# A nanobody against a DUF739 domain-containing protein

The chemical problem at this site was how to cover a surface that is partly greasy and partly charged. Its helices present alanines and aromatic rings among basic and acidic side chains, and any polar group that a binder buries there needs a partner to replace water. The target was a DUF739 domain-containing protein from Eubacteriales, possibly a single domain of it. Structures and binding outcomes were all computed, and none was measured.

Target sequence: MNKQLLQSYIVKYDGNQKNLAEALGISLSRLNAKMNCYGGAEFTQSEMAFIKARYGLGDEEFNQIFFANLVS

Starting nanobody: QVQLQESGGGLVQPGGSLRLSCIASGRIDDADLLGWFRQVPGKERTFVSGINWKRDSTYYVNSVKGRFTISRDRAKNTVYLQMNSLKPEDTAVYYCAAYRIRLRKDYWGQGTQVTVSS

A model of the two together, with the target as the first chain:
């Protein structure tokens, strides 16, 4: 996952991580764990779909955020 | 302020269909997102489907792709969710939601019950 790219969209559309966490229905610490991959925390498919819809991401932007470096 | 009113929920057998409607009162801007969430008692609310108000770009969770269709009628300020091939796991309270991008604010309806059982 490209944390820096996701953070840029968070700032643009929500202003901060807390606002995205509230919209997702999770705690800020839970969102932070997912963004930093702490303890194997990951976004669910529902959460990724929500973020795609909320920020109006195209397929390329979505893949760059969540599936970066899939090229060998 | 935006107010959202859902309708169209009910009891249906597996394999059946329902069409949910959500009428928005108040201002909806072209960049805004409208959509549907669902919640099973004792669990967190989860995203189902969304639609961009002007561009008609649609979004779905994988579990409903091919079965649910979101659409909107801008003249009626209404968003629809056509739910086909319903399964018991689709049973939930369905909430209409609007994200007003310029305001950075989410608005929610009161919910409509969908029950899929034999």
């Amino acid at each position: 996952m490209n944390k820096q790219l996701l953070q840029s969209y968070i700032v643009k559309y929500d202003g901060n991580q807390k606002n995205l966490a509230e919209a997702l229905g999770i705690s800020l610490s839970r969102l932070n764990a997912k963004m930093n991959c702490y303890g194997g925390a990951e976004f669910t498919q529902s959460e990724m779909a929500f973020i795609k819809a909320r920020y109006g991401l195209g397929d390329e932007e979505f893949n760059q955020i969540f599936f970066a470096n899939l090229v060998s | 302020q935006v107010q959202l009113q859902e309708s169209g929920g009910g009891l249906v057998q597996p394999g059946g269909s329902l069409r949910l409607s959500c009428i928005a009162s108040g201002r909806i801007d072209d960049a805004d997102l409208l959509g549907w969430f669902r919640q099973v008692p004792g669990k967190e609310r989860t995203f189902v489907s969304g639609i961009n108000w002007k561009r008609d770009s649609t979004y779905y969770v994988n579990s409903v792709k091919g079965r649910f269709t979101i659409s909107r009628d801008r003249a009626k300020n209404t968003v629809y969710l056509q739910m086909n091939s319903l399964k018991p796991e689709d049973t939930a309270v369905y909430y209409c939601a609007a994200y007003r991008i310029r305001l950075r604010k989410d608005y929610w309806g009161q919910g409509t019950q969908v029950t899929v059982s034999s």

Numbering runs sequentially along each chain and follows no antibody scheme. At the start, the nanobody's Leu33, Phe37, Phe47 and Tyr59 lay against the target's helical stretch from Ala49 to Ala53, while CDR3 reached target Lys12, Tyr13, Asp14 and Arg54. Each variant carried one change to the nanobody and was compared with the incumbent, the best design up to that point.

## Tyr59→Arg

With Tyr59→Arg, predicted affinity for the target worsened sharply. This CDR2 tyrosine had rested on target Lys52 and Ala53, and the variant could not be placed reliably. Trading a flat ring for a flexible positive side chain beside a lysine may have both cost packing and added repulsion.

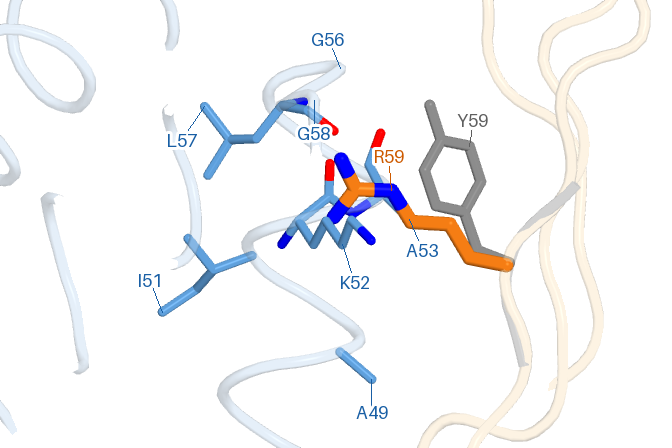
Tyr59→Arg laid onto the earlier pose near target Lys52 and Ala53, with the old side chain gray, the new one orange and target residues blue. Throughout, dashed lines are the polar contacts of just the one model drawn; the text goes by what most predictions agree on, which may be fewer bonds.

## Tyr59→Phe

Tyr59→Phe gave a worse predicted binder. Phenylalanine retained the ring that had met target Lys52 and Ala53, yet the binding geometry became uncertain. The missing hydroxyl seemed to matter, although the starting contacts did not show why.

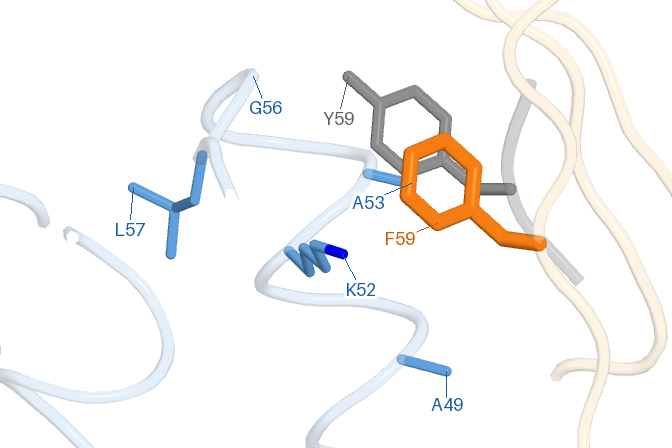
Tyr59→Phe beside target Lys52, Ala53 and Leu57.

## Arg104→Glu

Applied to the incumbent, Arg104→Glu disfavored modelled binding. The CDR3 arginine had hydrogen-bonded to the backbone of target Lys12 and leaned on Asp14. No dependable complex emerged with glutamate, whose negative charge would probably be unwelcome next to that aspartate.

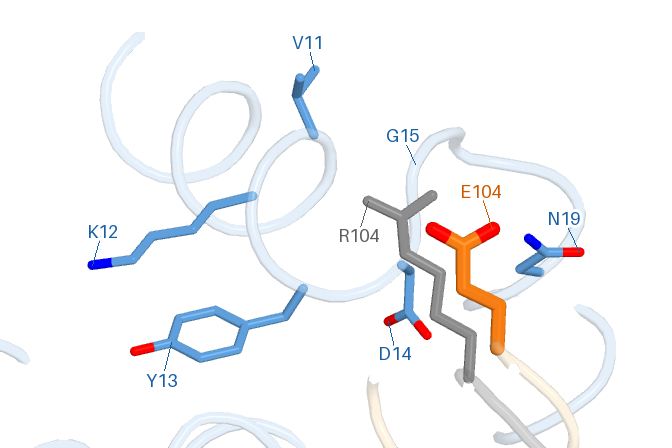
Arg104→Glu near target Lys12 and Asp14.

## Arg104→Gly

Arg104→Gly seemed to diminish predicted affinity, and again the pose was unresolved. Glycine brings no charge clash, so the arginine's reach toward target Lys12 and Asp14, or its positive charge, was probably useful in itself. Extra loop flexibility could also have contributed.

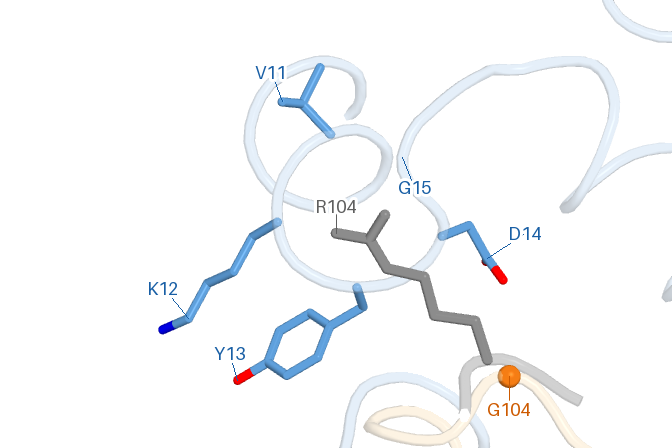
Tyr13, Lys12 and Asp14 of the target around the nanobody's Arg104→Gly.

## Tyr59→Ile

After Tyr59→Ile, computed affinity worsened. The tyrosine's fit against target Lys52 and Ala53 gave way to an uncertain placement, suggesting that a shorter, branched hydrocarbon could not stand in for the ring and hydroxyl.

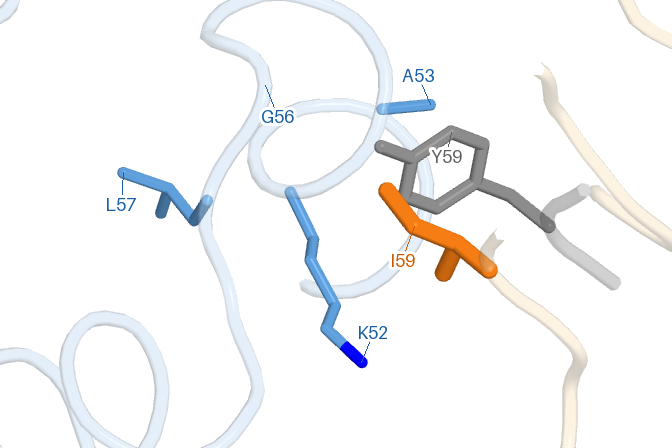
Tyr59→Ile alongside target Lys52 and Ala53.

## Asp32→Asn

Asp32→Asn made a better predicted binder and became the incumbent. The CDR1 aspartate had lacked a persistent target contact, whereas asparagine hydrogen-bonded to the backbone of target Arg54. An amide can donate to a backbone carbonyl, which a carboxylate cannot, and this plausibly helped seat the neighboring residues. Nanobody Leu33 now also met target Phe50, while nanobody Asn52 and Arg55 gained hydrogen bonds to the backbone of target Ala53 and Gly56, respectively.

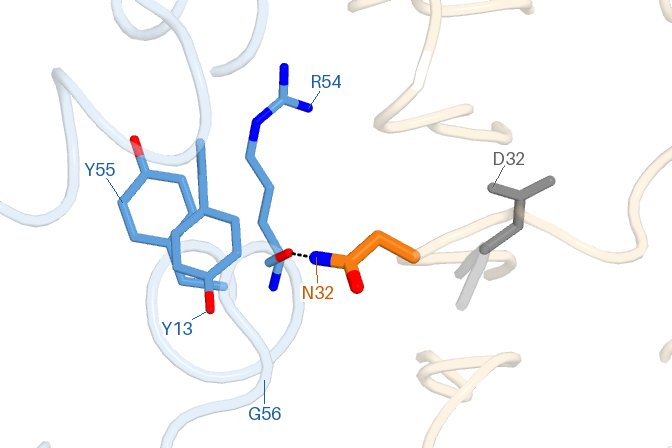
Asp32→Asn near target Arg54, Tyr55 and Gly56.

## Asp106→Ala

Introduced into the new incumbent, Asp106→Ala strongly disfavored predicted binding. The CDR3 aspartate had formed a salt bridge with target Arg54, and with alanine no trustworthy pose was found. A methyl group offers an arginine neither countercharge nor hydrogen bonds, which likely explained the loss.

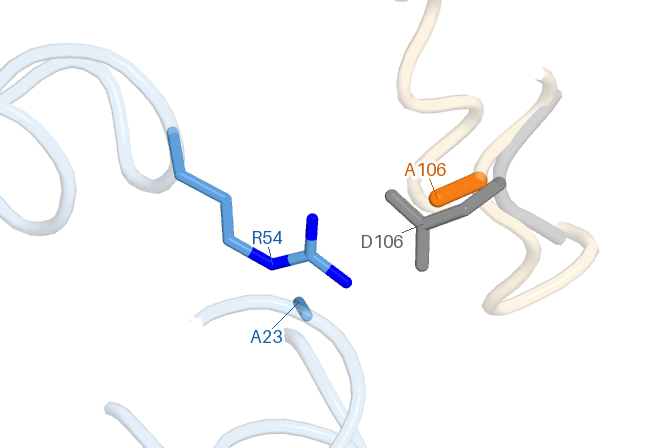
Asp106→Ala overlaid on the earlier pose, with target Arg54 and Ala23.

## Asn52→Phe

Asn52→Phe appeared to diminish modelled affinity greatly. The CDR2 asparagine had hydrogen-bonded to the backbone of target Ala53, and the variant had no well-defined placement. Phenylalanine cannot supply that bond and may have been too bulky so close to the target's main chain.

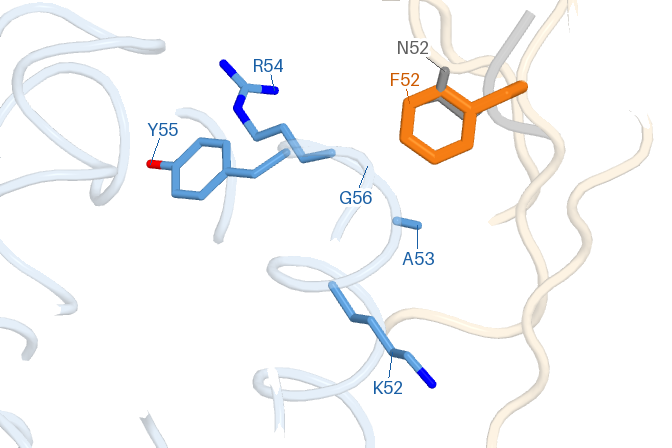
Asn52→Phe superposed on the earlier pose beside target Ala53, Arg54 and Gly56.

## Lys54→Arg

With Lys54→Arg, predicted affinity improved, and the change was carried forward with Asn32. Neither side chain at this CDR2 position touched the target consistently in this comparison. The charge was conserved, and the contacts left the gain unexplained.

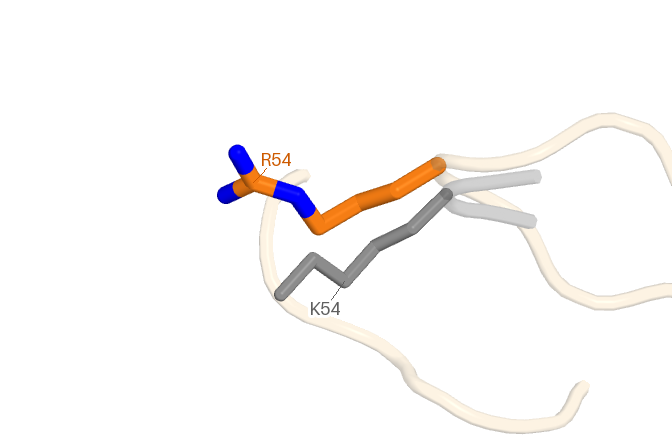
The nanobody's Lys54→Arg, with no target residue close enough to draw.

## Asp30→Ser

Asp30→Ser produced essentially no change in computed binding, so the incumbent stayed. Neither residue at this CDR1 position held a lasting contact with the target, consistent with the charge mattering little there.

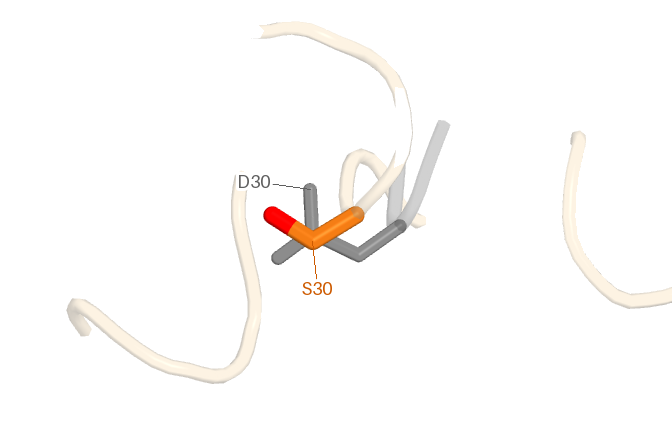
Asp30→Ser, with no target residue near enough to be shown.

## Tyr99→Asp

Applied to the incumbent, Tyr99→Asp disfavored modelled binding. The CDR3 tyrosine had lain against target Arg54 and hydrogen-bonded to Asp14 and the Tyr13 backbone. Aspartate still touched that arginine and added a salt bridge to it, but lost both hydrogen bonds. Nanobody Ile101 gained contact with target Tyr55, while nanobody Arg104 slipped off Asp14. The new ion pair apparently did not repay the loss of a side chain long enough to link two parts of the site.

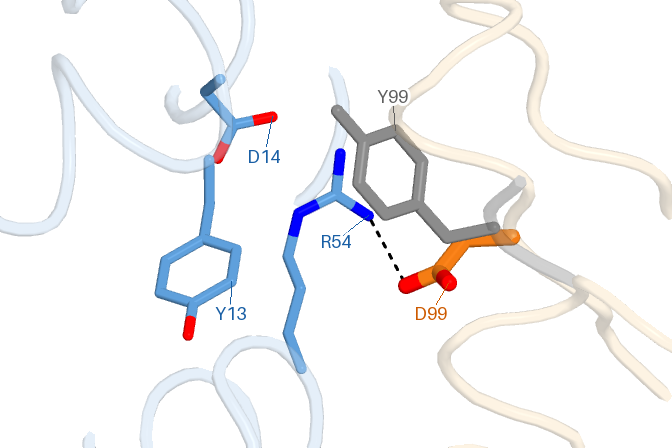
Tyr99→Asp among target Tyr13, Asp14 and Arg54.

## Asp106→Met

Asp106→Met seemed to reduce predicted affinity severely. Methionine could not form the salt bridge to target Arg54, and the complex was left ill-defined. Since a long neutral side chain fared badly, as alanine had, the missing carboxylate was a likelier cause than size.

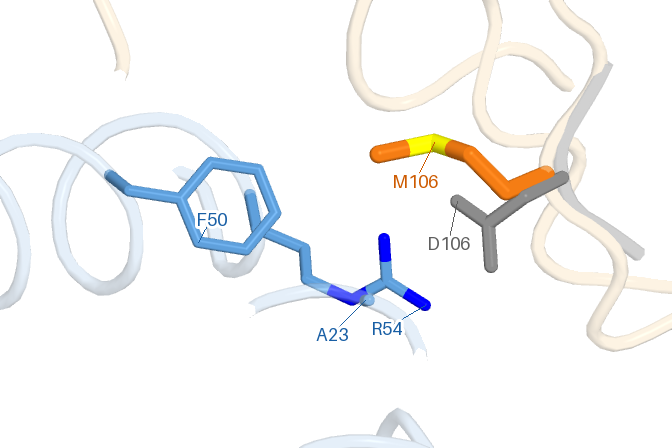
Asp106→Met laid onto the earlier pose near target Phe50 and Arg54.

## Tyr59→Val

Following Tyr59→Val, computed affinity worsened. In this incumbent the tyrosine touched target Lys52, Ala53 and Gly56 and hydrogen-bonded to the Leu57 backbone. Valine met Ala49, Lys52 and Ala53 but no longer engaged the Gly56–Leu57 loop. Nanobody Arg55 also lost its bond to the target Gly56 backbone, though nanobody Arg104 gained one to that of Val11. Losing the polar link to the loop offered a possible explanation that also fitted phenylalanine.

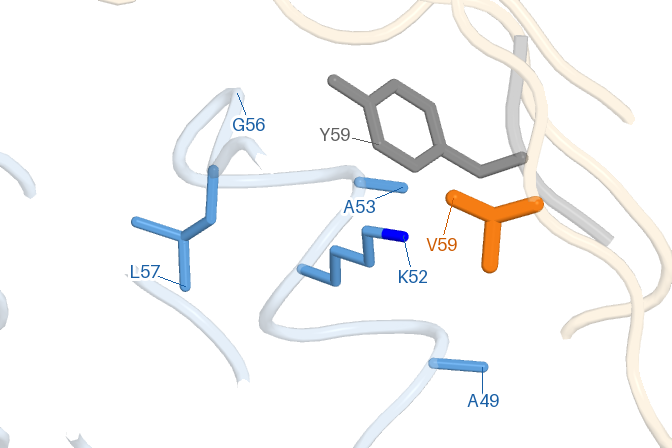
Tyr59→Val with target Ala49, Lys52, Ala53, Gly56 and Leu57.

## Asp106→Ala, with Lys54→Arg present

Asp106→Ala gave a far worse predicted binder in this background too. The salt bridge to target Arg54 was removed and no credible pose remained, so the intervening CDR2 change had evidently not made the aspartate dispensable.

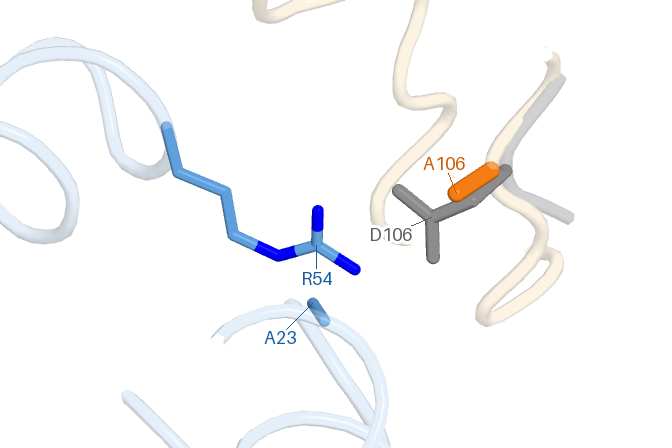
Asp106→Ala placed on the earlier design's pose by target Arg54 and Ala23.

## Trp53→Val

Made in the incumbent, Trp53→Val favored modelled binding and was kept alongside Asn32 and Arg54. Neither the CDR2 tryptophan nor the valine steadily contacted the target, but the adjacent Asn52 gained a hydrogen bond to the backbone of target Arg54. The benefit was probably indirect, with the smaller residue letting the loop settle differently.

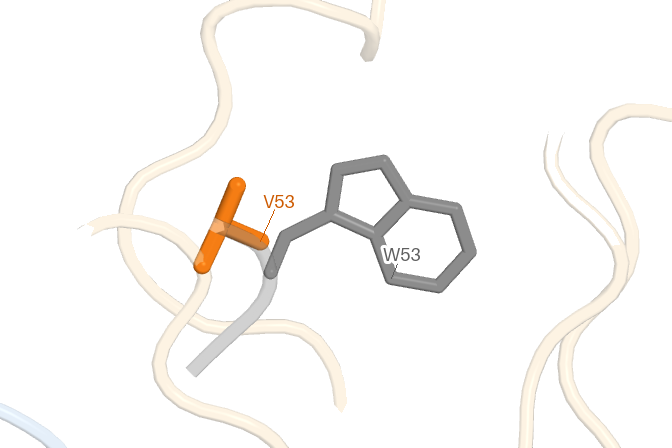
Trp53→Val, with no target residue within drawing range.

## Tyr59→Leu

Tyr59→Leu appeared to lower predicted affinity. Leucine touched target Ala49 and Lys52 but gave up the tyrosine's contacts with Ala53 and Gly56 and its bond to the Leu57 backbone. As with valine, nonpolar packing alone seemed insufficient.

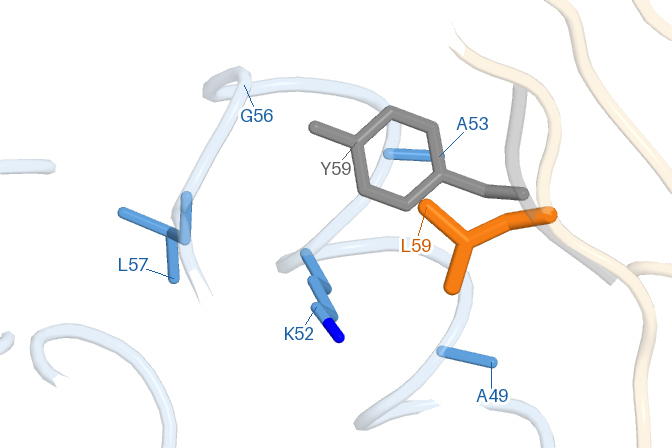
Tyr59→Leu near target Ala49, Lys52, Ala53 and Leu57.

## Arg104→Lys

With Arg104→Lys, computed affinity was roughly maintained, and the incumbent stood. Arginine had by now been resting on target Asp14 and hydrogen-bonding to its backbone. Lysine lay against Asp14 and Gly15 without that bond. Taken with glutamate and glycine, this suggested that a long, positive side chain mattered more than any particular hydrogen bond.

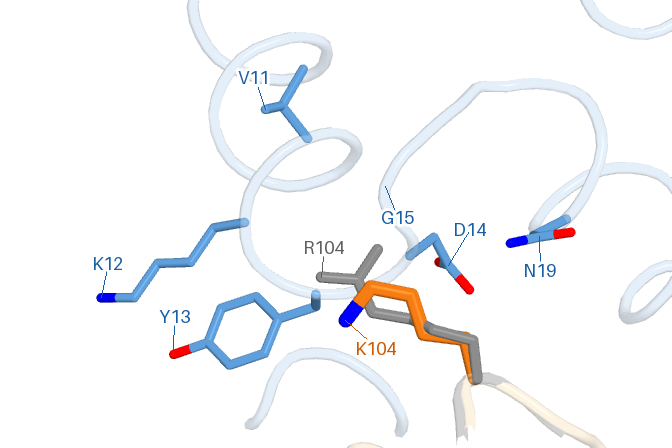
Arg104→Lys beside target Asp14 and Gly15.

## Ile101→Pro

Ile101→Pro yielded a worse predicted binder. The CDR3 isoleucine had sat against the target's Tyr13, which proline only grazed. Reduced nonpolar contact was a plausible cause, though proline's backbone constraint may also have altered the loop.

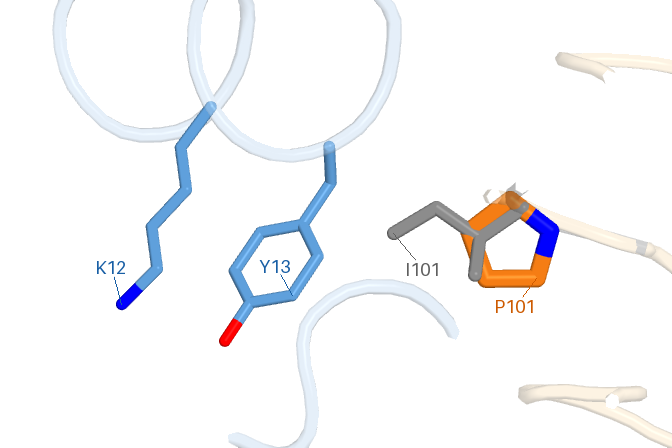
Ile101→Pro next to target Lys12 and Tyr13.

## The resulting design

The best design carried Asp32→Asn/Trp53→Val/Lys54→Arg and was predicted to bind far better than the start, with a confidently modelled interface.

Final nanobody: QVQLQESGGGLVQPGGSLRLSCIASGRIDDANLLGWFRQVPGKERTFVSGINVRRDSTYYVNSVKGRFTISRDRAKNTVYLQMNSLKPEDTAVYYCAAYRIRLRKDYWGQGTQVTVSS

In this complex, nanobody Arg55 formed a salt bridge with target Glu61. Nanobody Arg54 hydrogen-bonded to target Tyr13, a contact not seen when that change was introduced.

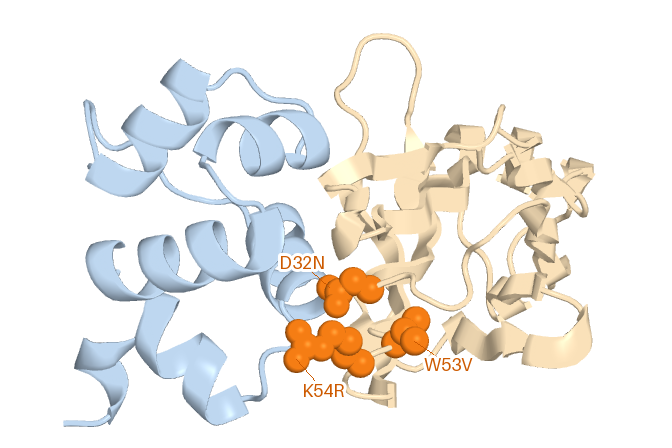
The whole final complex, with the target pale blue, the nanobody pale orange and the side chains that differ from the start as orange spheres.

## What the predictions favored at this site

The predictions favored a carboxylate at nanobody position 106, facing target Arg54, and tyrosines at 59 and 99, where each combined packing with hydrogen bonding. Small amides suited positions 32 and 52, against the backbone of target Ala53 and Arg54. Position 104 wanted a long, positive side chain near target Asp14, and isoleucine at 101 served better than proline against target Tyr13. Valine at 53 and arginine at 54 were preferred for less certain reasons. Nanobody Leu33, Phe37 and Phe47 covered the nonpolar patch around target Phe50, but were never varied.

Changes to avoid, on these predictions, were neutralizing nanobody Asp106, putting a bulky ring at 52, placing an acid or glycine at 104, and trading either tyrosine's reach and hydroxyl for simple hydrophobicity at 59 or an extra salt bridge at 99.